Side-chain replacements in an antibody Fv against a Dyella antitoxin protein

The target was the antitoxin Xre/MbcA/ParS-like toxin-binding domain-containing protein from Dyella.

Target sequence, possibly a single domain: MSNSLLLRILALAERIEPDREAIWEWFFRTPISPYGRTAYELGQDGEGDAVIAFLERAIEASNTSHLDVIPAQAGIL

Starting Fv, numbered sequentially along each chain: VH: QITLKESGPTLVKPTQTLTLTCTVSGFSLGLSMEHWIRQPPGKALEWLGVIYDPDYASYNAAFMSRLTITKDNSKNQVVLTMNNMDPVDTATYYCARLEVSDGGIDYWGQGTLVTVSS VL: DIQMTQSPSSLSASVGDRVTITCKASQDIYDDLAWYQQKPGKAPKLLIYDASSRFTGVPDRFSGSGYGTDFTFTISSLQPEDIATYFCQQGDDLPLTFGQGTKLEIK

The two are predicted to dock like this:
Amino acid sequence: MSNSLLLRILALAERIEPDREAIWEWFFRTPISPYGRTAYELGQDGEGDAVIAFLERAIEASNTSHLDVIPAQAGIL
Amino acid sequence: QITLKESGPTLVKPTQTLTLTCTVSGFSLGLSMEHWIRQPPGKALEWLGVIYDPDYASYNAAFMSRLTITKDNSKNQVVLTMNNMDPVDTATYYCARLEVSDGGIDYWGQGTLVTVSS
Amino acid sequence: DIQMTQSPSSLSASVGDRVTITCKASQDIYDDLAWYQQKPGKAPKLLIYDASSRFTGVPDRFSGSGYGTDFTFTISSLQPEDIATYFCQQGDDLPLTFGQGTKLEIK
Repeated sequence: MSNSLLLRILALAERIEPDREAIWEWFFRTPISPYGRTAYELGQDGEGDAVIAFLERAIEASNTSHLDVIPAQAGIL
Repeated sequence: QITLKESGPTLVKPTQTLTLTCTVSGFSLGLSMEHWIRQPPGKALEWLGVIYDPDYASYNAAFMSRLTITKDNSKNQVVLTMNNMDPVDTATYYCARLEVSDGGIDYWGQGTLVTVSS
Repeated sequence: DIQMTQSPSSLSASVGDRVTITCKASQDIYDDLAWYQQKPGKAPKLLIYDASSRFTGVPDRFSGSGYGTDFTFTISSLQPEDIATYFCQQGDDLPLTFGQGTKLEIK
């Protein structure tokens, strides 16, 4: 995985999850549905665009809600 | 004020293990990535590795058999351990930060001289 | 590993001159290039990241450009305090790799 792809993923995740340690836990250890693989694994396999698209959709969903749904769906808990 | 400071300077004998501690202040280790980089006298910088999270690091393949980087967020410390030191490993060793928003290695420690000699 | 080829290896210029240094990557690194200044006995200082973005507090006379494999660093009007070694660094893939440097001297 390229260093700049990593930085872009972390920047997008930070917009959803304010707990930085939780971002690392999600990145390394939480499989992303429907892929069944972590953001780290997808990035290592050249599928970083799938991670970016997932995060962009999660950000968009958060911005359109009048209730700020805690974005646990970014993989943190 | 953001600072990083390497322990040392250090004199080691060939075959001994080097341990360097980088102590940080002015930022949280939680999301930042800490790099170890060295500069042999009169030569280009060499990247050694990066630590993301206490359980995850990436290493330069040239050094990975003898190199370990660890991170303790509660102590604000990053530790480099390098086994089987050789005179060619004589260099100034830097710890450095990569902050997500800056896109580059924005803050460097002052560096510490490591001399490997009989 | 991505090789970074920097030129010239040394450069001598007068105060007020425009200085240009180039860096070439052995493969496409997009805009993942940083430029650093290093004075003798000191740690490097970040000047430019993402090929063209100035780091906080860096004077306007320092600039960068490029995309892909060919990159340029420019000092628009050389000042006496700009005596240093300058080098590029690619950030696209690990290991991070550095140019060998350009030593800049004032005539």

All structures and outcomes here were computed, so none reflects a measurement.

The first design carried heavy-chain G103Y in CDR-H3, and this variant was predicted to bind worse than the start. The glycine had only grazed target L7, and with tyrosine the complex could not be modelled reliably. There may have been too little room for a ring. The starting Fv remained the current lead.

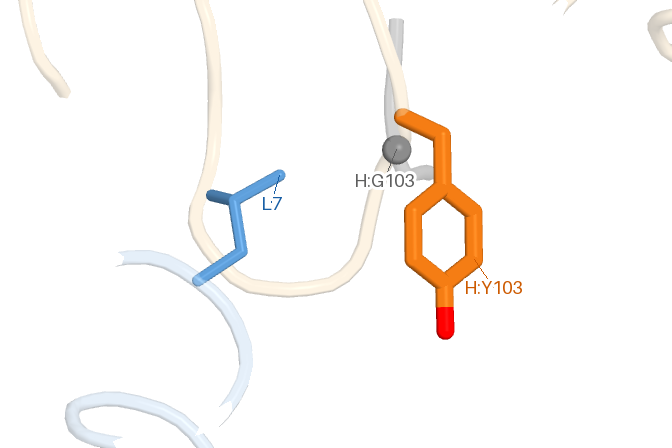
Heavy-chain G103Y near target L7, with the old residue in gray, the new one in orange and the target in blue. In every panel, a dashed line is a polar contact in that particular model; only those that persist from model to model count as bonds in the text.

For predicted binding, heavy-chain G30W in CDR-H1 was very harmful. The glycine had made a backbone hydrogen bond with target W24, while the tryptophan version had no dependable placement. Glycine allows close approaches and unusual backbone angles, either of which a bulky indole could have spoiled.

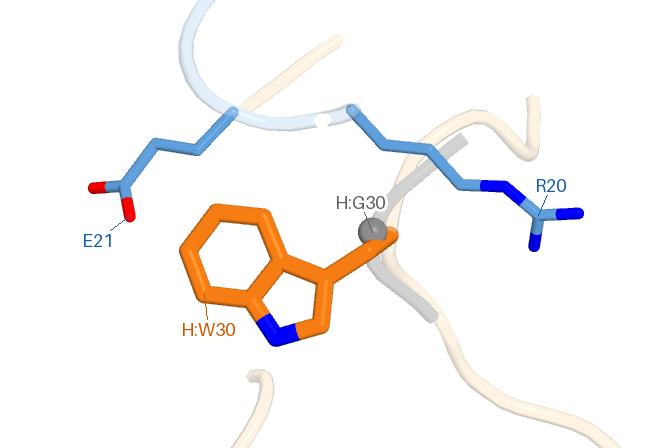
Heavy-chain G30W with target R20 and E21.

Heavy-chain Y56I in CDR-H2 was detrimental to modelled binding. The tyrosine had rested against target F28 and R29, an aromatic ring and a flat charged group that both pair well with a phenol. The isoleucine design gave no trustworthy structure to show what had changed, and it was dropped.

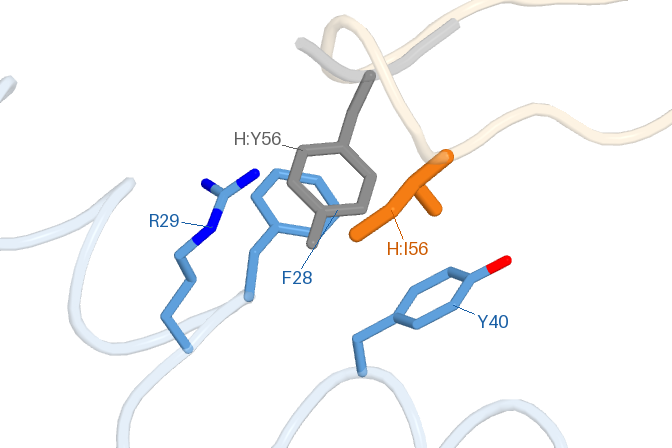
Heavy-chain Y56I with target F28, R29 and Y40.

Heavy-chain M33A in CDR-H1 rendered the Fv a far weaker binder in the prediction. The methionine had reached target L7 and W24, nonpolar residues on the helical face. The alanine complex was too uncertain to interpret, but cutting a long side chain down to a methyl plausibly left a gap there.

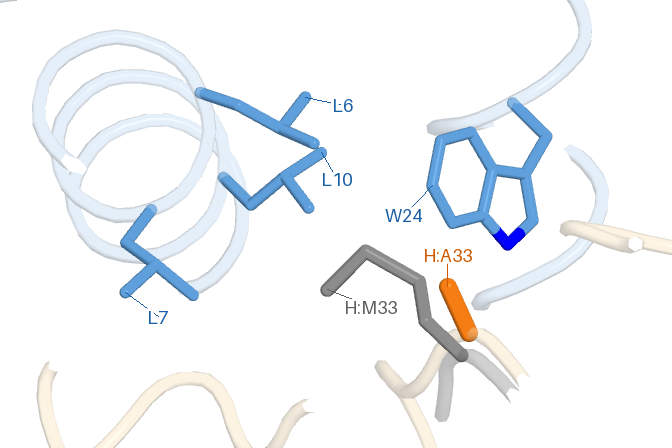
Heavy-chain M33A with target L6, L7, L10 and W24.

Think of heavy-chain L31P, also in CDR-H1, as a predicted upgrade to binding. The leucine had touched target L10, E14, R20 and W24. Proline sat against target R20 and E21 instead and made a backbone hydrogen bond with R20. Its ring restricts the backbone, so it may have held the loop in a shape suited to that bond. This design became the current lead.

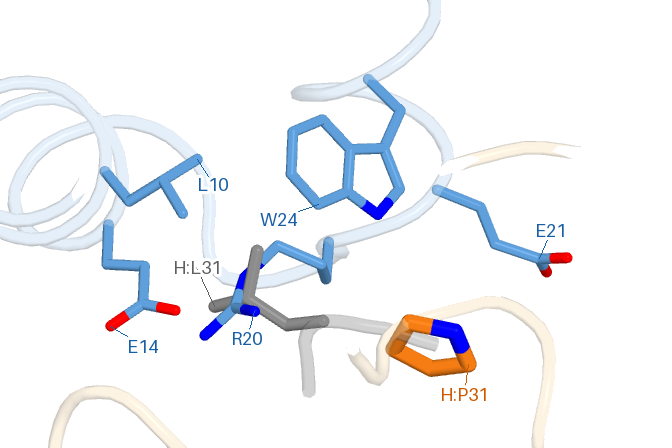
Heavy-chain L31P with target L10, E14, R20, E21 and W24.

In this new lead, heavy-chain Y52M in CDR-H2 did not appreciably alter predicted binding. The tyrosine had contacted target L6, W24 and F28, with a backbone hydrogen bond to W24, and methionine kept only L6. Elsewhere, heavy-chain M33 lost target L10, while heavy-chain S28 gained a hydrogen bond to target E21 that may have offset some of the losses. The replacement was not kept.

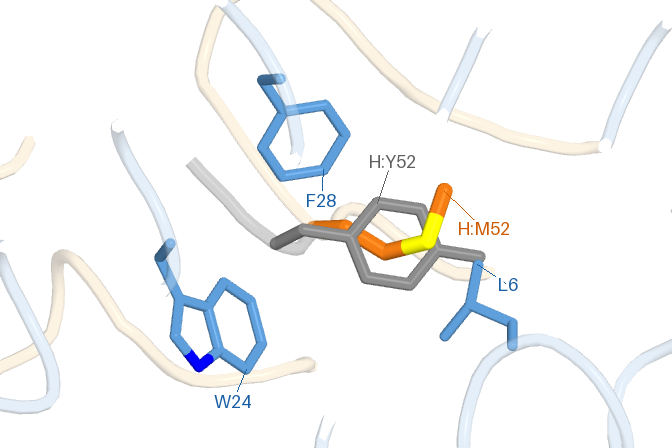
Heavy-chain Y52M with target L6, W24 and F28.

The heavy-chain V100F variant, altered in CDR-H3, was expected to bind about as well as the current lead. Valine had covered target L10 and A11, whereas phenylalanine spread over L10, E14, R20, I23 and W24. Heavy-chain M33 lost its contact with target L10, so the ring's wider reach may have come at a neighbour's expense. Valine stayed.

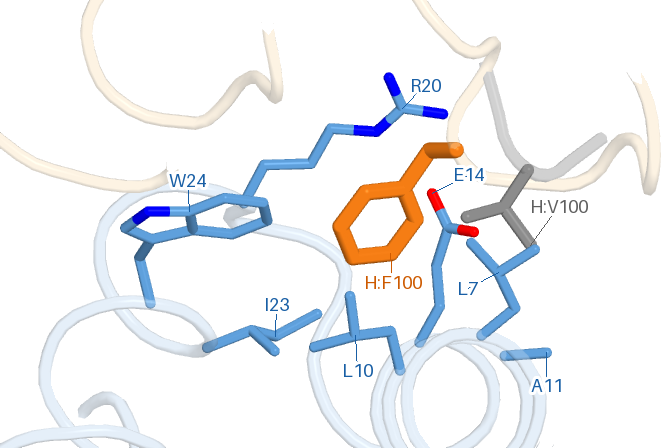
Heavy-chain V100F with target L7, L10, A11, E14, R20, I23 and W24.

For computed binding, heavy-chain Y52L was severely harmful. No reliable pose emerged to compare with the tyrosine's hold on target L6, W24 and F28. Since methionine had been tolerated, losing the ring could not be the whole explanation. Perhaps a flexible, unbranched chain could adapt where branched leucine could not.

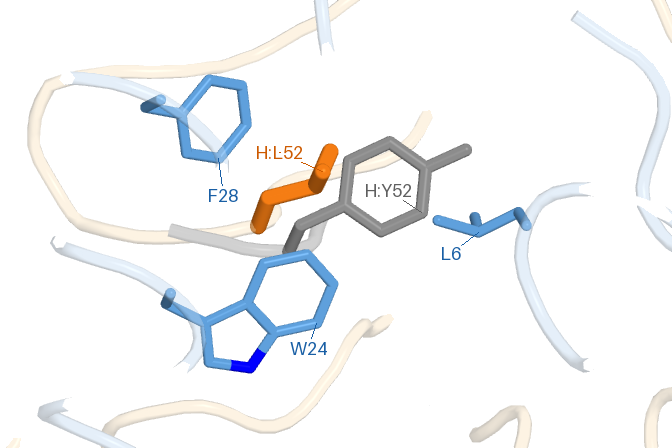
Heavy-chain Y52L with target L6, W24 and F28.

Light-chain D32Y in CDR-L1 was beneficial for predicted binding. The aspartate had hydrogen-bonded to target S4 in the starting design, but hardly reached it in the current lead. Tyrosine packed against that serine, probably offering a broader surface without the cost of partly burying a charge. It joined heavy-chain L31P in the current lead.

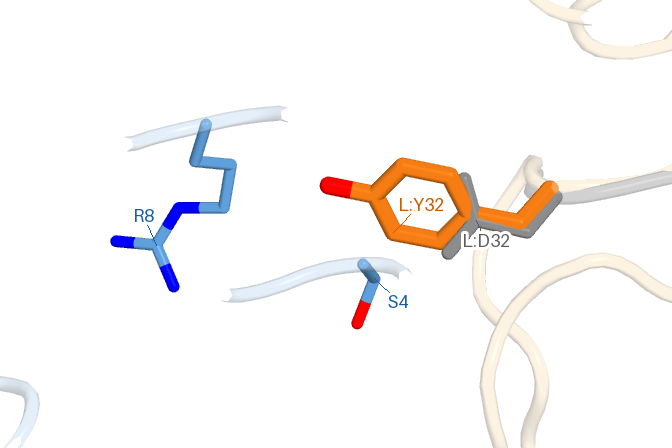
Light-chain D32Y with target S4 and R8.

Light-chain L94S in CDR-L3 rendered the design much less potent at binding, as modelled. The leucine had lain against target N3, and serine made no lasting contact with the target. The small polar side chain seemingly gave up packing near the target's N-terminus and brought nothing in exchange.

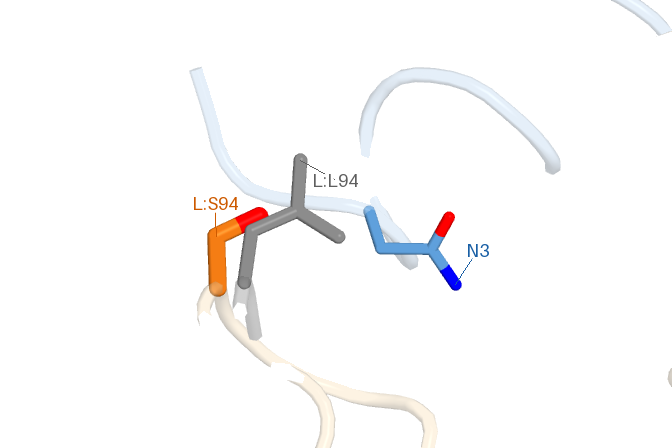
Light-chain L94S with target N3.

Heavy-chain Y56R amounted to a large downgrade in expected binding. In the current lead, the tyrosine lay against target F28 and Y40. Arginine kept F28, lost Y40 and put its positive charge close to target R29. Repulsion probably added to the cost of the lost packing.

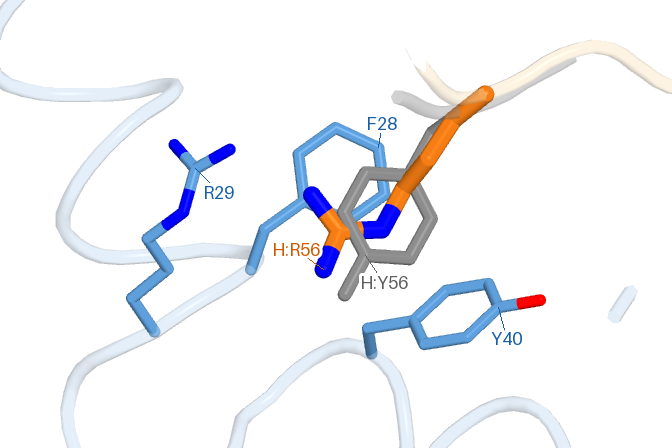
Heavy-chain Y56R with target F28, R29 and Y40.

In the same lead, heavy-chain Y56M sharply reduced predicted binding. The modelled complex was too doubtful to show what became of the contacts with target F28 and Y40. Methionine is uncharged, so the result suggested that being nonpolar was not enough here and that shape or rigidity also mattered.

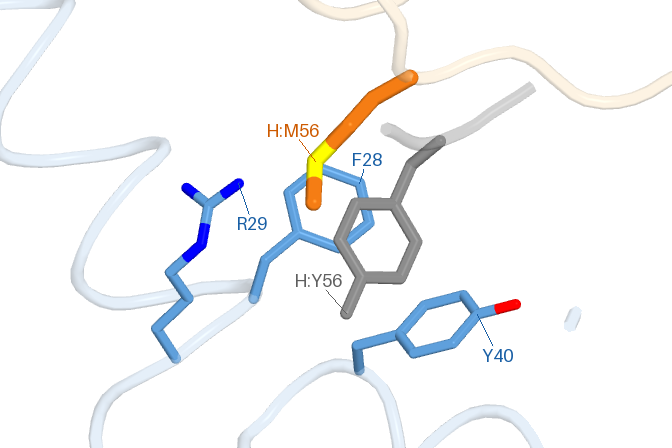
Heavy-chain Y56M with target F28, R29 and Y40.

The heavy-chain M33L variant was computed to bind worse. Methionine had spanned target L10 and W24 in the current lead, but leucine touched only W24, and light-chain L96 also lost target N3. Together with the larger penalty for alanine, this pointed to a need for nonpolar reach at this position.

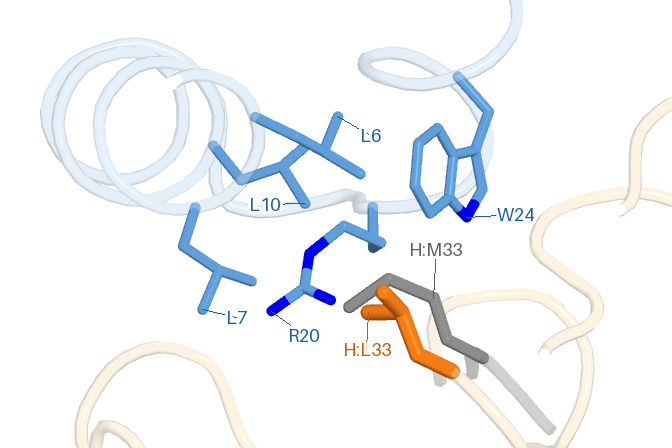
Heavy-chain M33L with target L6, L7, L10, R20 and W24.

For predicted binding, light-chain L94D was inconsequential. Leucine's packing against target N3 gave way to faint contact with target M1 and N3, while neighbouring light-chain D93 picked up target S2. That new contact might explain why aspartate was tolerated when serine was not. The current lead kept its leucine.

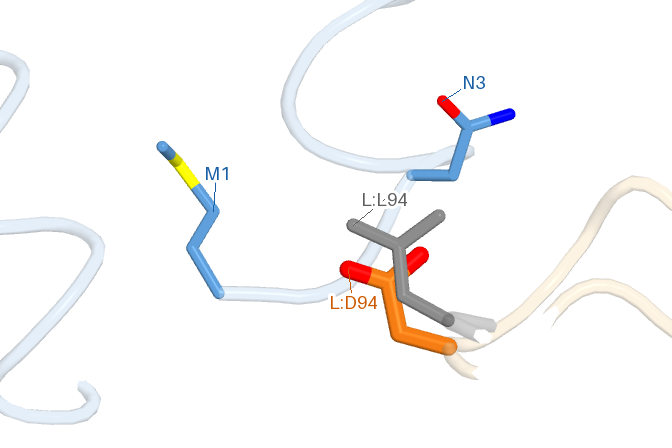
Light-chain L94D with target M1 and N3.

Heavy-chain Y56I, now made alongside heavy-chain L31P and light-chain D32Y, was neutral for modelled binding. Like tyrosine, isoleucine contacted target F28 and Y40. Heavy-chain P31 gained target W24 and heavy-chain M33 gained target L7, while heavy-chain Y52 lost target W24, heavy-chain D53 lost target F28 and light-chain L96 lost target N3. The same replacement had hurt the starting design, so its effect apparently depended on the surrounding interface. It was not carried forward.

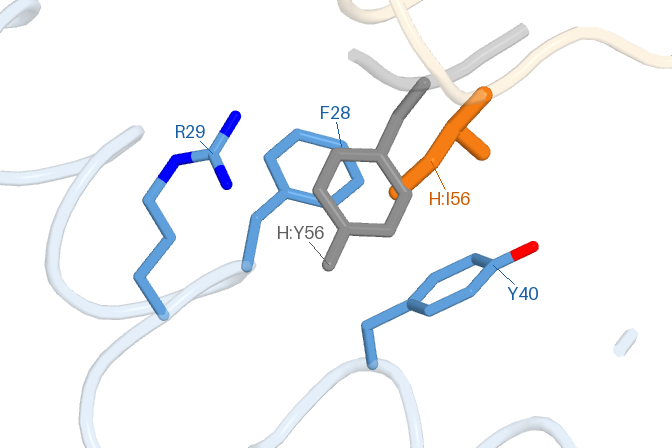
Heavy-chain Y56I beside target F28, R29 and Y40.

Heavy-chain I105L in CDR-H3 rendered the Fv a stronger predicted binder. Neither residue kept up any contact with the target, so direct packing did not explain the gain. Heavy-chain E99 no longer sat near the like-charged target E14, which hinted that a loop adjustment had eased repulsion. This design became the current lead.

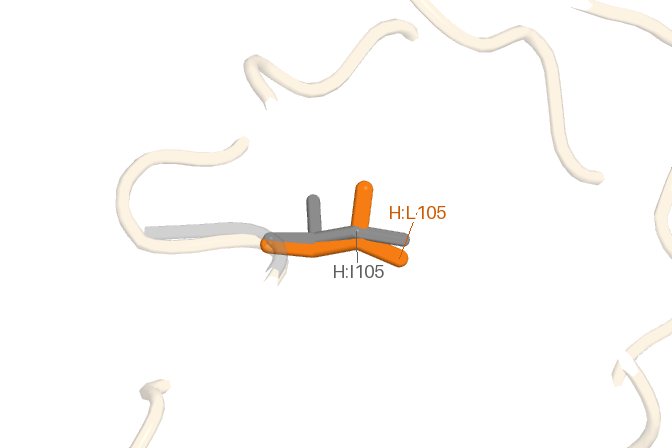
Heavy-chain I105L, with no target residue near enough to be drawn.

Think of heavy-chain Y52H as a major downgrade to computed binding. Histidine still touched target L6 and W24 but lacked tyrosine's contact with F28 and its backbone hydrogen bond to W24. Heavy-chain P31 also lost its packing on target E21 and its backbone hydrogen bond to target W24, and heavy-chain M33 traded target W24 for L7. Heavy-chain D53 and Y56 gained contacts with target W24, apparently too little to make up for the disturbance to CDR-H1.

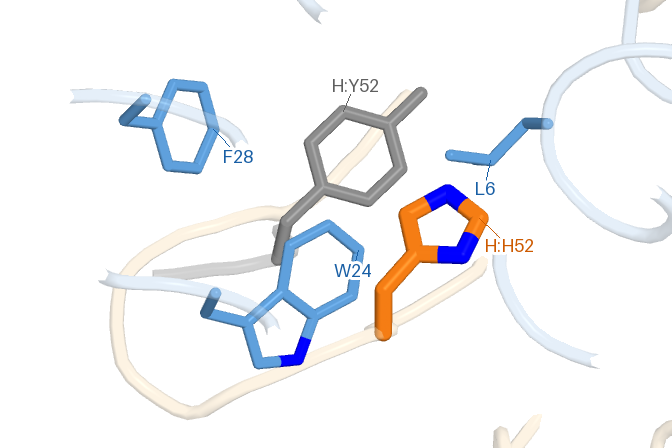
Heavy-chain Y52H with target L6, W24 and F28.

In the current lead, heavy-chain D102Y in CDR-H3 left predicted binding about the same. Neither aspartate nor tyrosine engaged the target steadily, which probably explained the tolerance. Heavy-chain E99 lost its salt bridge to target R20 with no evident net cost. The replacement was not adopted.

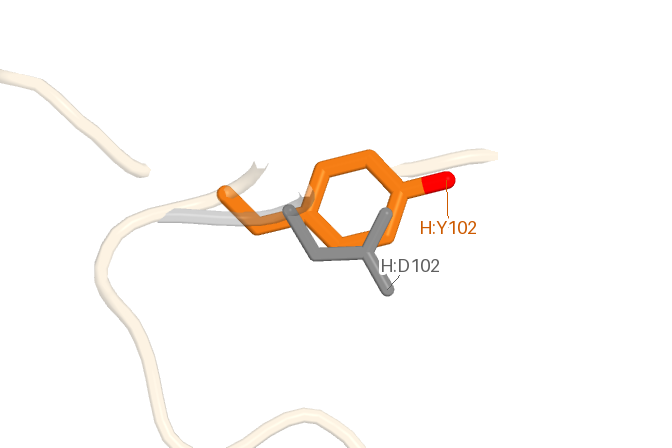
Heavy-chain D102Y, with no target residue near enough to be drawn.

The best design overall combined heavy-chain L31P/I105L with light-chain D32Y. It was predicted to bind far better than the start, and its interface was modelled with confidence.

Final Fv: VH: QITLKESGPTLVKPTQTLTLTCTVSGFSLGPSMEHWIRQPPGKALEWLGVIYDPDYASYNAAFMSRLTITKDNSKNQVVLTMNNMDPVDTATYYCARLEVSDGGLDYWGQGTLVTVSS VL: DIQMTQSPSSLSASVGDRVTITCKASQDIYDYLAWYQQKPGKAPKLLIYDASSRFTGVPDRFSGSGYGTDFTFTISSLQPEDIATYFCQQGDDLPLTFGQGTKLEIK

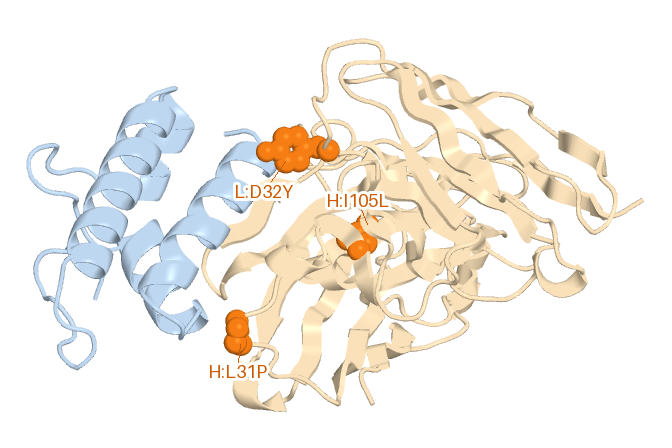
The whole final complex, with the target in pale blue, the binder in pale orange and the side chains that differ from the start as orange spheres.

The predictions favored a heavy chain that fitted closely over the target's nonpolar helical face of L6, L7, L10, W24 and F28. That meant a long nonpolar side chain at heavy-chain M33 and tyrosine at heavy-chain 52, where only methionine proved a comparable substitute. Heavy-chain 56 did best covering target F28 and Y40, with tyrosine or, in a later lead, isoleucine. Heavy-chain L98 and V100 added packing on target L7, L10 and A11, and enlarging the valine gained nothing.

Around that face, the predictions favored proline at heavy-chain 31 against target R20 and E21, tyrosine at light-chain 32 against target S4, and leucine at heavy-chain 105 away from direct contact. The best design also had salt bridges from heavy-chain D53 and D55 to target R29 and from heavy-chain E99 to target R20, although those acids were never replaced. Light-chain G91 and D92 hydrogen-bonded to target N3, with light-chain L94 and L96 packed against it.

The choices to avoid, by these predictions, were large aromatics in place of heavy-chain G30 or G103, shorter side chains at heavy-chain 33, leucine or histidine at heavy-chain 52, and serine at light-chain 94. At heavy-chain 56, they disfavored both long, flexible side chains tried, methionine and arginine, the latter also bringing a positive charge next to target R29.